Side-chain swaps in an antibody Fv against a DUF433 protein

The target is a DUF433 domain-containing protein from Cyanobacteriota.

Target sequence: MRTKLHARTIQKTPGVCGGQARIRNTRIPVWTLVSFHQQGADSTELLRNYPSLIPADLDAAWAYYQENQTEIDQIIQDDLAHG

Starting Fv, with heavy and light chains each numbered sequentially: VH: QVQLQQSGAELARPGASVKLSCKASGYTFTSSLMQWLKQRPGQGLEWIGAINPKNDKTKFTQKFKDKATLTADKSSTTAYMQLSSLASEDSAVYYCARFSFKNFSLDYWGQGTTLTVSS VL: QAVVTQESALTTSPGETVTLTCRSSTGADTLFHLINWVQEKPDHLFTGLIGGTSNRVPGVPARFSGSLIGDKAALIITGAQTEDEAIYFCALLLGLYSVFGGGTKLTVL

Here is the predicted structure of the unmutated complex.
Amino acid sequence: MRTKLHARTIQKTPGVCGGQARIRNTRIPVWTLVSFHQQGADSTELLRNYPSLIPADLDAAWAYYQENQTEIDQIIQDDLAHG
Amino acid sequence: QVQLQQSGAELARPGASVKLSCKASGYTFTSSLMQWLKQRPGQGLEWIGAINPKNDKTKFTQKFKDKATLTADKSSTTAYMQLSSLASEDSAVYYCARFSFKNFSLDYWGQGTTLTVSS
Amino acid sequence: QAVVTQESALTTSPGETVTLTCRSSTGADTLFHLINWVQEKPDHLFTGLIGGTSNRVPGVPARFSGSLIGDKAALIITGAQTEDEAIYFCALLLGLYSVFGGGTKLTVL
């Protein structure tokens, strides 16, 4: 049940966020949350700067990352390479 | 009060290296990231890279990953950027700026260091 | 590589509301990323105004606000003052990597 709940919270939609995994119907990509979190942003800071999110959304993002590390890591690496 | 004090103007020859400094005061040095930016005359700002003084991890754009080296000294609360293999296109004003996760912002900036590379 | 577009110049008067805009040239990327607004005054005096698209940096006057309008990020100055004459940069945060616009010169007459 936990895996299915997180799957409904995370969506991929062609044409939205480049088809990348996002939180519910928001325009907030999972990779962005993961990237900031890895650089030191905590949950309170993320929720303050993404006011459309709730704590369960961050839990879903972290769970998605644990199951899809290669996908998310590749997106983060590709973004830095575009500099 | 937060201050970032950068080192003075530099004049260098092509092929040389230069090390720029950014002395931070008025906050806990390890609580925020330090970012570096380049501004050429009449042009906008270009992001170079960031360092986390807590763990010394760095990030760079592809353009600068072989040009710039970032370090931080916790005891002097000073961040450094070394630029290598200098060329005329490296002539610019370089800024350090603090990035805070409280507002996801570059909130405090140094006064800039002018680098001139001439043959 | 993303290009961030801003108005090159705007003119306003003291007490007026002025809106500066910021848009990614690669479609709707503006909507997917957090936005920073930074002010440059003469002699390279840079200060942060807005982070996280809409969060005012402590100490920044309440007349400055940030929002999204359509596919653009906006810096809104409600009741402009003469000291607001400056160059304003926006930046898209792609993770920690920032893509800056060319800056908007605001004149207050």

Every structure and binding effect described here is predicted by computation rather than measured.

The first candidate swaps light phenylalanine 32 to glycine, removing a ring that rests on target Cys17 and Arg27. Predicted binding is stronger, and this becomes the template. Gly32 only grazes the target, but light His33 now reaches target Pro29 and light Leu93 reaches target Phe36. Losing the bulk probably lets neighboring residues settle closer.

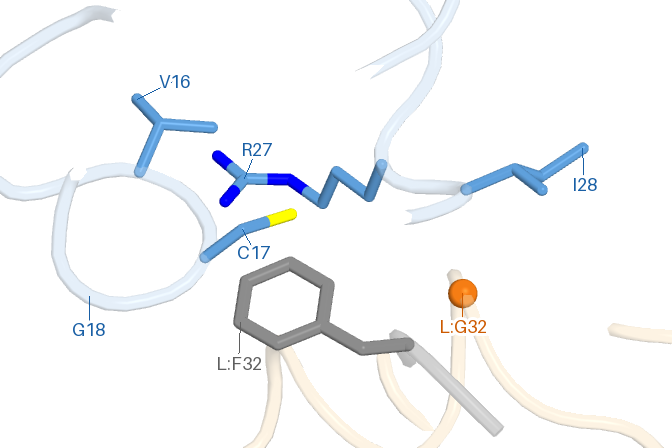
Light phenylalanine 32 (gray) to glycine (orange), with target Cys17, Arg27 and Ile28 in blue. Each close-up shows one of several predicted models, with close polar atoms joined by dashes; only those that persist from model to model count as bonds in the text.

Next comes heavy asparagine 103 to aspartate, at a position that just brushes target Asn49. The swap is predicted to be tolerated, without a gain, so the template stays. Aspartate makes equally little contact, which may explain why its charge matters so little.

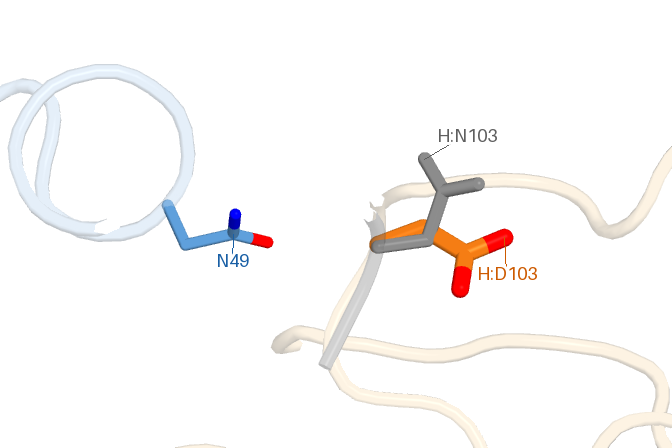
Heavy asparagine 103 to aspartate, near target Asn49.

One candidate pairs light leucine 31 to tyrosine with light asparagine 55 to tryptophan. The leucine lies against target Arg27, and the asparagine hydrogen-bonds to target Asn49. This is expected to be a weaker binder and is dropped. Tyr31 keeps the arginine contact, while Trp55 loses the hydrogen bond and hardly meets the target. That loss is a plausible cause, though the swaps are not separated.

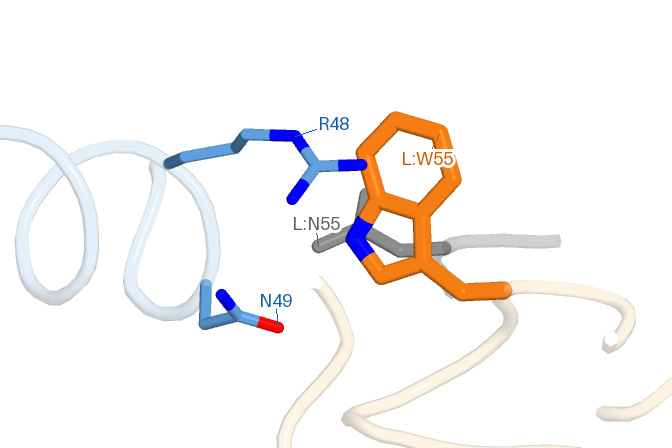
Light asparagine 55 to tryptophan, near target Arg48 and Asn49.

Heavy phenylalanine 101 to tyrosine adds a hydroxyl to a ring that covers target Phe36, Gln39, Gly40 and Ala41. Predicted binding is weaker, and phenylalanine stays. The tyrosine hydrogen-bonds to the backbone of target Gln39 and touches Glu45, but leaves Phe36. The new bond may not repay the cost of fitting a polar group into this patch.

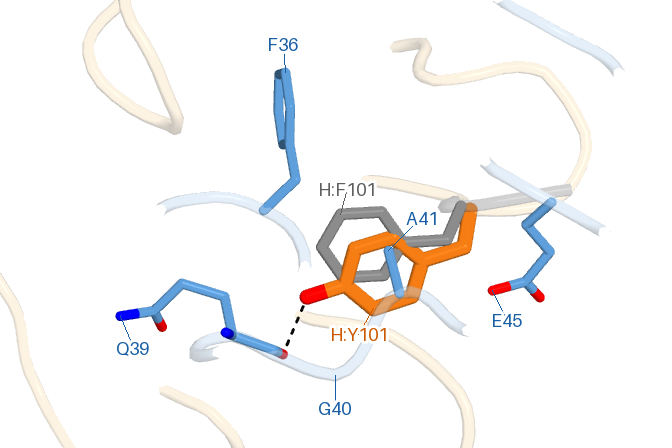
Heavy phenylalanine 101 to tyrosine, with target Phe36, Gln39, Gly40, Ala41 and Glu45.

Heavy phenylalanine 101 to leucine is then combined with light leucine 34 to lysine, leucine 94 to tyrosine and leucine 96 to phenylalanine. On the target, light Leu34 contacts Asn49 and Tyr50, Leu94 skims Trp31 and Asp79, and Leu96 meets Phe36 and Gln39. The set is predicted to be damaging and is discarded. Light Lys34 and Phe96 add hydrogen bonds, and Tyr94 leans on target Trp31. However, heavy Leu101 retains only target Gly40 and Ala41, and heavy Phe104 loses target Glu45 and Leu46. Thinner heavy-chain packing may outweigh the additions.

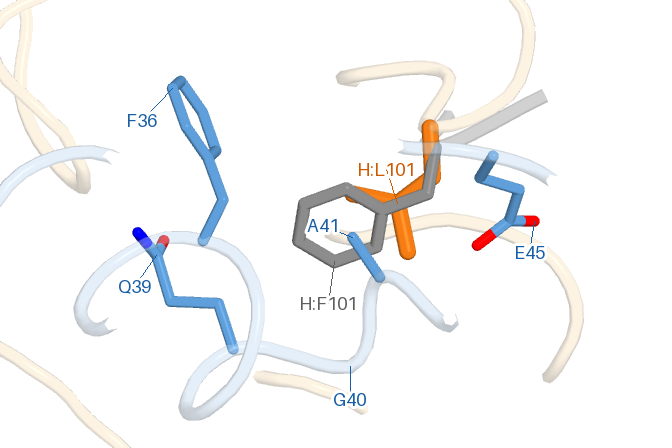
Heavy phenylalanine 101 to leucine, with target Phe36, Gln39, Gly40, Ala41 and Glu45.

Another candidate carries heavy lysine 102 to arginine, heavy asparagine 103 to aspartate, light leucine 31 to glycine and light tyrosine 97 to phenylalanine. Heavy Lys102 bonds through its backbone to target Arg48 and Asn49, and light Tyr97 touches target Gly83. Predicted binding is about the same, leaving the template unchanged. Arg102 and Phe97 preserve those contacts, as conservative swaps often do. Light Gly31 gives up target Arg27, suggesting that this leucine contact is dispensable.

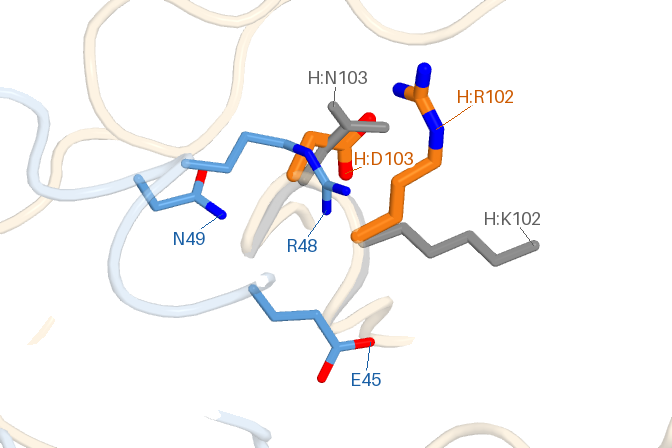
Heavy lysine 102 to arginine and asparagine 103 to aspartate, with target Glu45, Arg48 and Asn49.

Heavy leucine 33 to tyrosine comes with light alanine 28 to proline, glycine 51 to leucine and leucine 94 to serine. Light Ala28 sits against target Arg27, while the other three make only glancing contacts. The result is expected to be a much weaker binder and is set aside. Heavy Tyr33 and light Ser94 gain hydrogen bonds to target Gln39 and Asp79, but light Pro28 eases off Arg27, and heavy Lys59 and Gln62 lose target Leu80. Proline's rigidity or leucine's bulk at a former glycine could be distorting the fit.

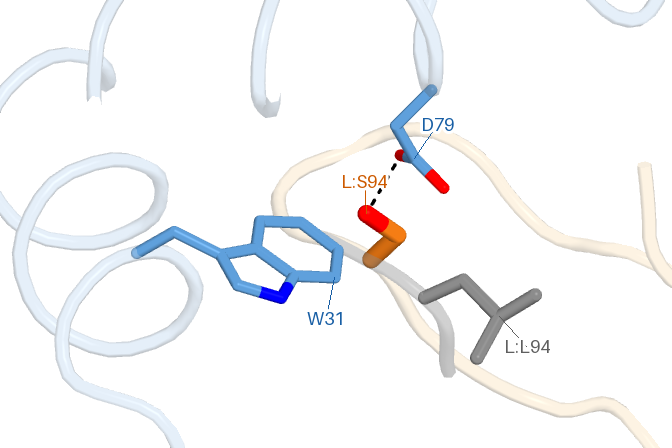
Light leucine 94 to serine, with target Trp31 and Asp79.

Heavy phenylalanine 104 to valine is tried alongside light glycine 95 to methionine. The ring spans target Phe36, Ala41, Glu45, Leu46 and Asn49, and the glycine lies close to target Trp31, Ser35 and Phe36. Predicted binding is far weaker, and neither swap is kept. No reliable bound arrangement emerges, so new contacts cannot be read. Lost packing at one site and crowding at the other are both possible.

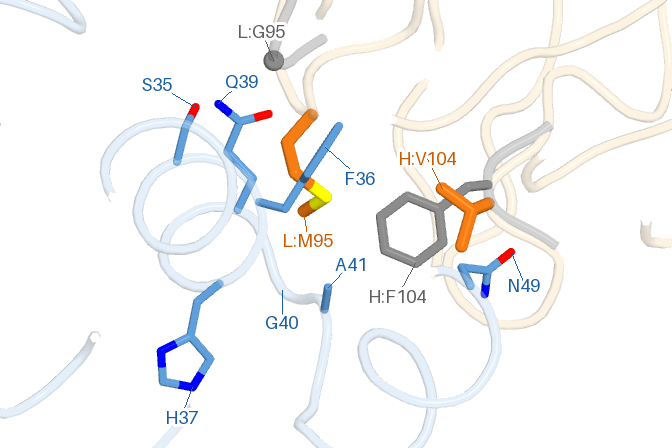
Heavy phenylalanine 104 to valine and light glycine 95 to methionine, overlaid on the earlier pose near target Ser35, Phe36 and Asn49.

The same two sites change in a candidate with heavy phenylalanine 104 to histidine and light leucine 94 to asparagine, glycine 95 to aspartate and leucine 96 to tyrosine. All four face the target, with heavy Phe104 and light Leu96 sharing target Phe36. The combination is predicted to be severely damaging and is not adopted. Its placement is again uncertain. Every swap adds polarity, which probably suits this aromatic surface poorly.

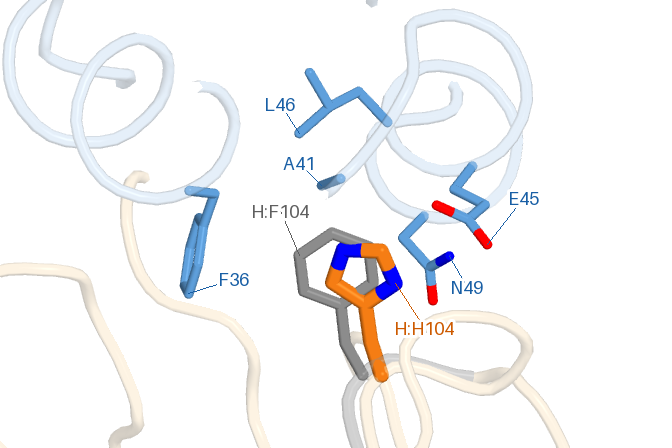
Heavy phenylalanine 104 to histidine, overlaid on the earlier pose with target Phe36, Glu45, Leu46 and Asn49.

Heavy phenylalanine 104 to valine returns with light glycine 32 to serine, asparagine 55 to aspartate and leucine 94 to arginine. Of the three light residues, only Asn55 has a firm contact, its bond to target Asn49. Predicted binding is much weaker, so the template holds. Light Asp55 and Arg94 form salt bridges with target Arg48 and Asp79, and light Ser32 bonds to the backbone of target Arg27. Heavy Val104, however, reaches only target Phe36 and Asn49. The added polar pairs seem unable to replace the ring's broad packing.

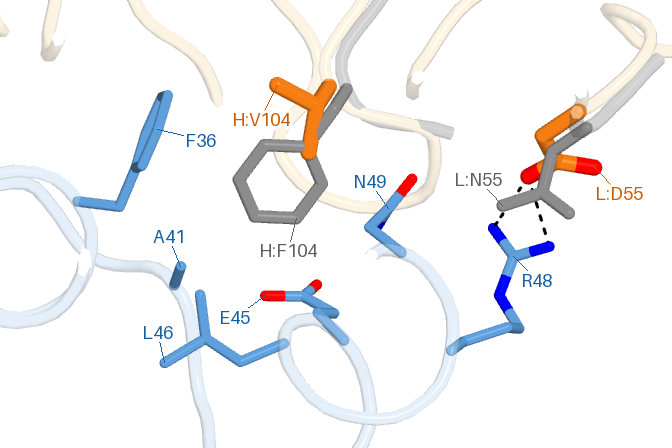
Heavy phenylalanine 104 to valine and light asparagine 55 to aspartate, with target Phe36, Leu46, Arg48 and Asn49.

A further candidate combines heavy phenylalanine 101 to glycine, lysine 102 to glutamine and phenylalanine 104 to tyrosine with light leucine 94 to isoleucine. The heavy residues together cover target Phe36 and bond to Arg48 and Asn49. A far weaker binder is expected, and the swaps are dropped. The model finds no dependable docking, perhaps because one ring is gone and the other must accommodate a hydroxyl.

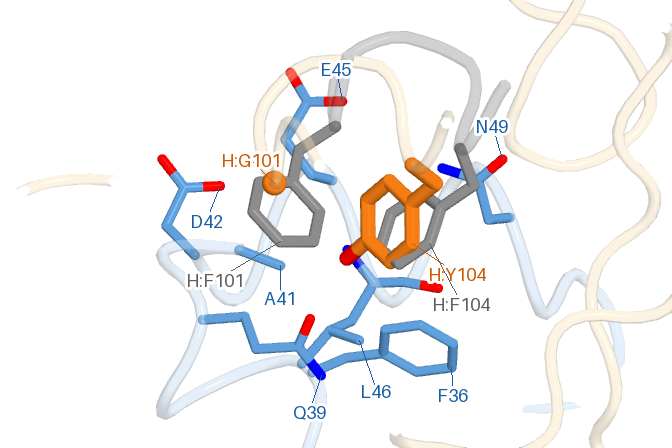
Heavy phenylalanine 101 to glycine and phenylalanine 104 to tyrosine, with target Phe36, Gln39, Glu45 and Leu46.

Heavy asparagine 52 to glutamine is paired with light asparagine 55 to histidine. The first asparagine barely reaches target Gln39, and the second bonds to target Asn49. The pair is predicted to be advantageous and joins the template. Gln52 now rests on Gln39, while His55 lies against target Arg48 and Asn49 and bonds to the Arg48 backbone. A compact polar ring may supply both packing and bonding here, though either swap could account for the gain.

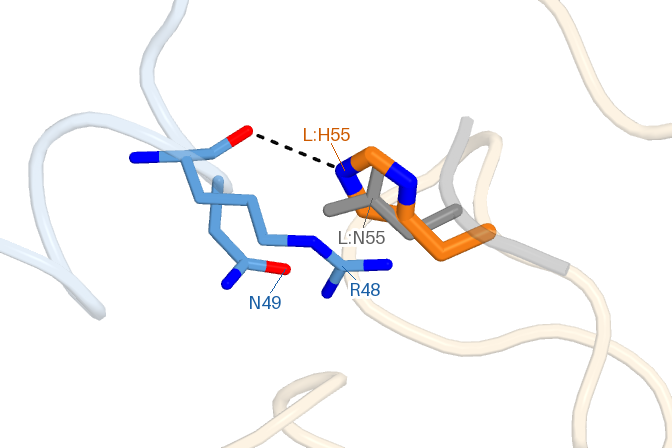
Light asparagine 55 to histidine, with target Arg48 and Asn49.

The next swaps are heavy lysine 59 to leucine and light leucine 31 to valine, glycine 52 to serine and glycine 95 to tyrosine. Heavy Lys59 touches target Leu80, light Leu31 touches target Arg27, and both glycines skim the surface. Predicted binding is far weaker, and the template is retained. Light Tyr95 contacts target Trp31, Ser35, Phe36, Gln39 and Leu80, and light Ser52 bonds to target Asn49. Yet light Val31 loses contact, and light Asp29 loses its salt bridge to target Arg27. The large tyrosine may be prying the neighboring loop away.

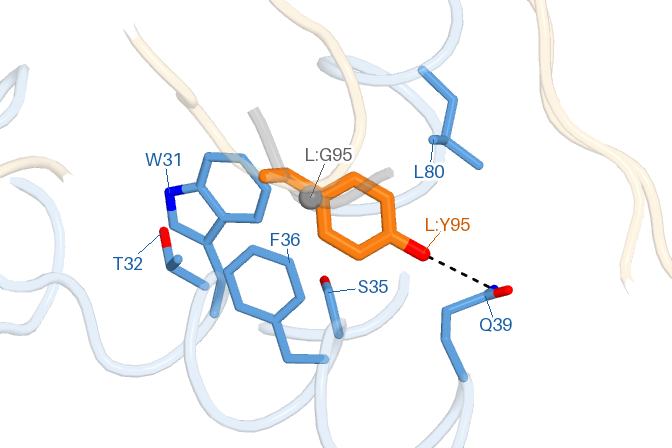
Light glycine 95 to tyrosine, with target Trp31, Ser35, Phe36, Gln39 and Leu80.

Heavy glutamine 52 to asparagine, a reversal, accompanies heavy lysine 59 to alanine, heavy lysine 102 to arginine and light threonine 30 to glycine. The heavy residues contact target Gln39, Leu80 and the Arg48–Asn49 pair, respectively, while the threonine has no lasting contact. This is expected to be a stronger binder and becomes the template. Heavy Asn52 draws back from Gln39, and Ala59 and Arg102 keep their predecessors' partners. Light Ala28 now meets target Arg27, light Leu31 leaves it, and light Asp29 bonds to the backbone of target Cys17. Gly30 may help the loop reseat, but no swap is isolated.

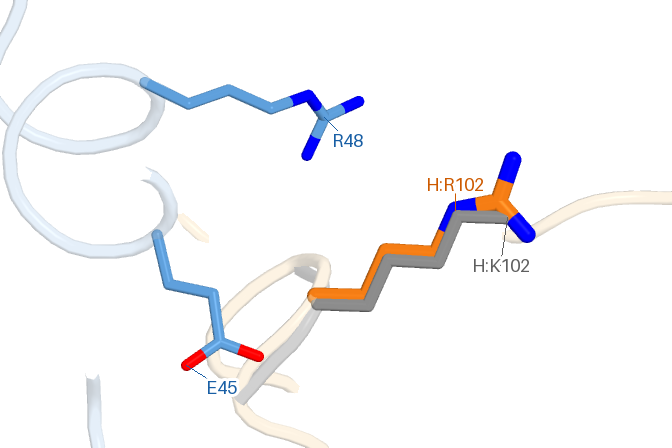
Heavy lysine 102 to arginine, with target Glu45 and Arg48.

Light alanine 28 to tryptophan enlarges a side chain that rests on target Arg27. The swap is predicted to be severely damaging, so alanine stays. The tryptophan finds no stable partner, and heavy Phe101 loses target Phe36. The indole is probably too large for this spot and shifts the fit.

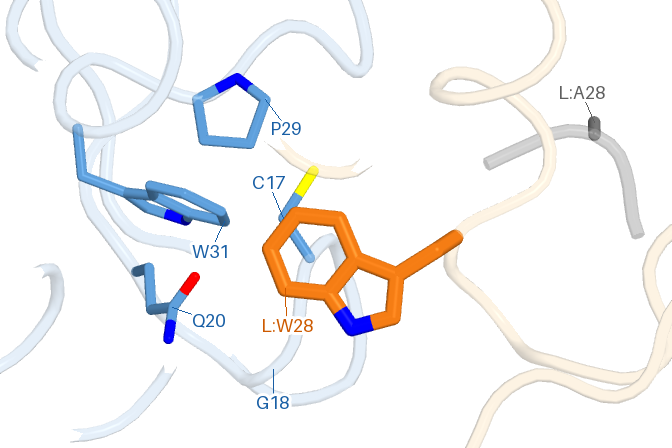
Light alanine 28 to tryptophan, with the old binder overlaid on the new pose near target Cys17, Gly18 and Pro29.

Light leucine 31 to aspartate puts a charge at a position that now has no persistent target contact. Predicted binding is much weaker, and leucine is kept. Asp31 touches target Ile28 and bonds to target Ser52, but light Asp29 loses both target Cys17 and its salt bridge to Arg27. A second nearby negative charge may rearrange the loop.

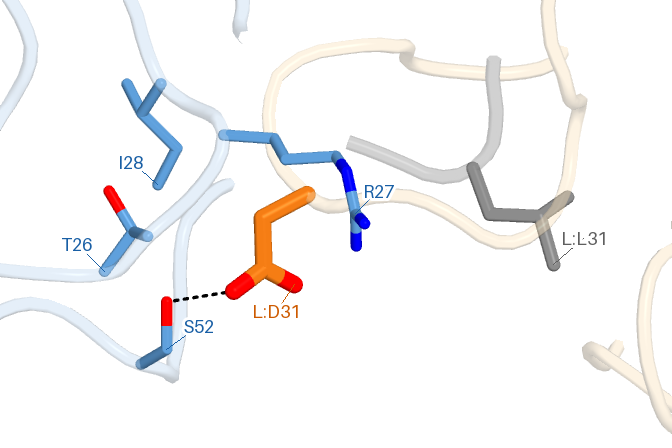
Light leucine 31 to aspartate, with the old binder overlaid on the new pose near target Arg27, Ile28 and Ser52.

The best design overall is the closing template, with heavy Ala59 and Arg102 and light Gly30, Gly32 and His55. Its modelled interface is confident, and its predicted binding is far stronger than at the start.

Final sequence: VH: QVQLQQSGAELARPGASVKLSCKASGYTFTSSLMQWLKQRPGQGLEWIGAINPKNDKTAFTQKFKDKATLTADKSSTTAYMQLSSLASEDSAVYYCARFSFRNFSLDYWGQGTTLTVSS VL: QAVVTQESALTTSPGETVTLTCRSSTGADGLGHLINWVQEKPDHLFTGLIGGTSHRVPGVPARFSGSLIGDKAALIITGAQTEDEAIYFCALLLGLYSVFGGGTKLTVL

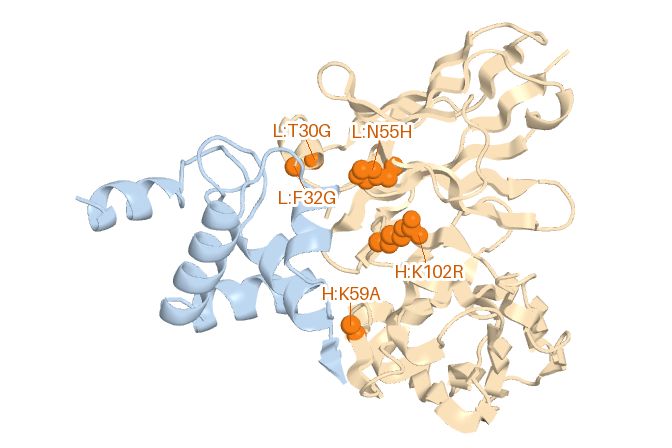
The final complex, with the target pale blue, the binder pale orange and side chains that differ from the start as orange spheres.

The predictions favor phenylalanine at heavy 101 and 104, covering the target patch of Phe36, Ala41, Glu45 and Leu46. Even tyrosine is disfavored at 101, and every candidate replacing 104 fares much worse, though always with other swaps. Target Arg48 and Asn49 suit the backbone of heavy 102, whether lysine or arginine, and probably histidine at light 55. Light Leu34 and Leu96 supply flanking nonpolar contacts, while heavy residues 58 to 60, including a small Ala59, meet the target's tail from Leu80 to Gly83.

Around target Cys17 and Arg27, the predictions favor small side chains at light 28 and 32, with light Asp29 free to form its salt bridge. They argue against bulk at light 28, aspartate at light 31 and, less certainly, any side chain at light 95. Extra hydrogen bonds and salt bridges are not favored when they come at the expense of this packing.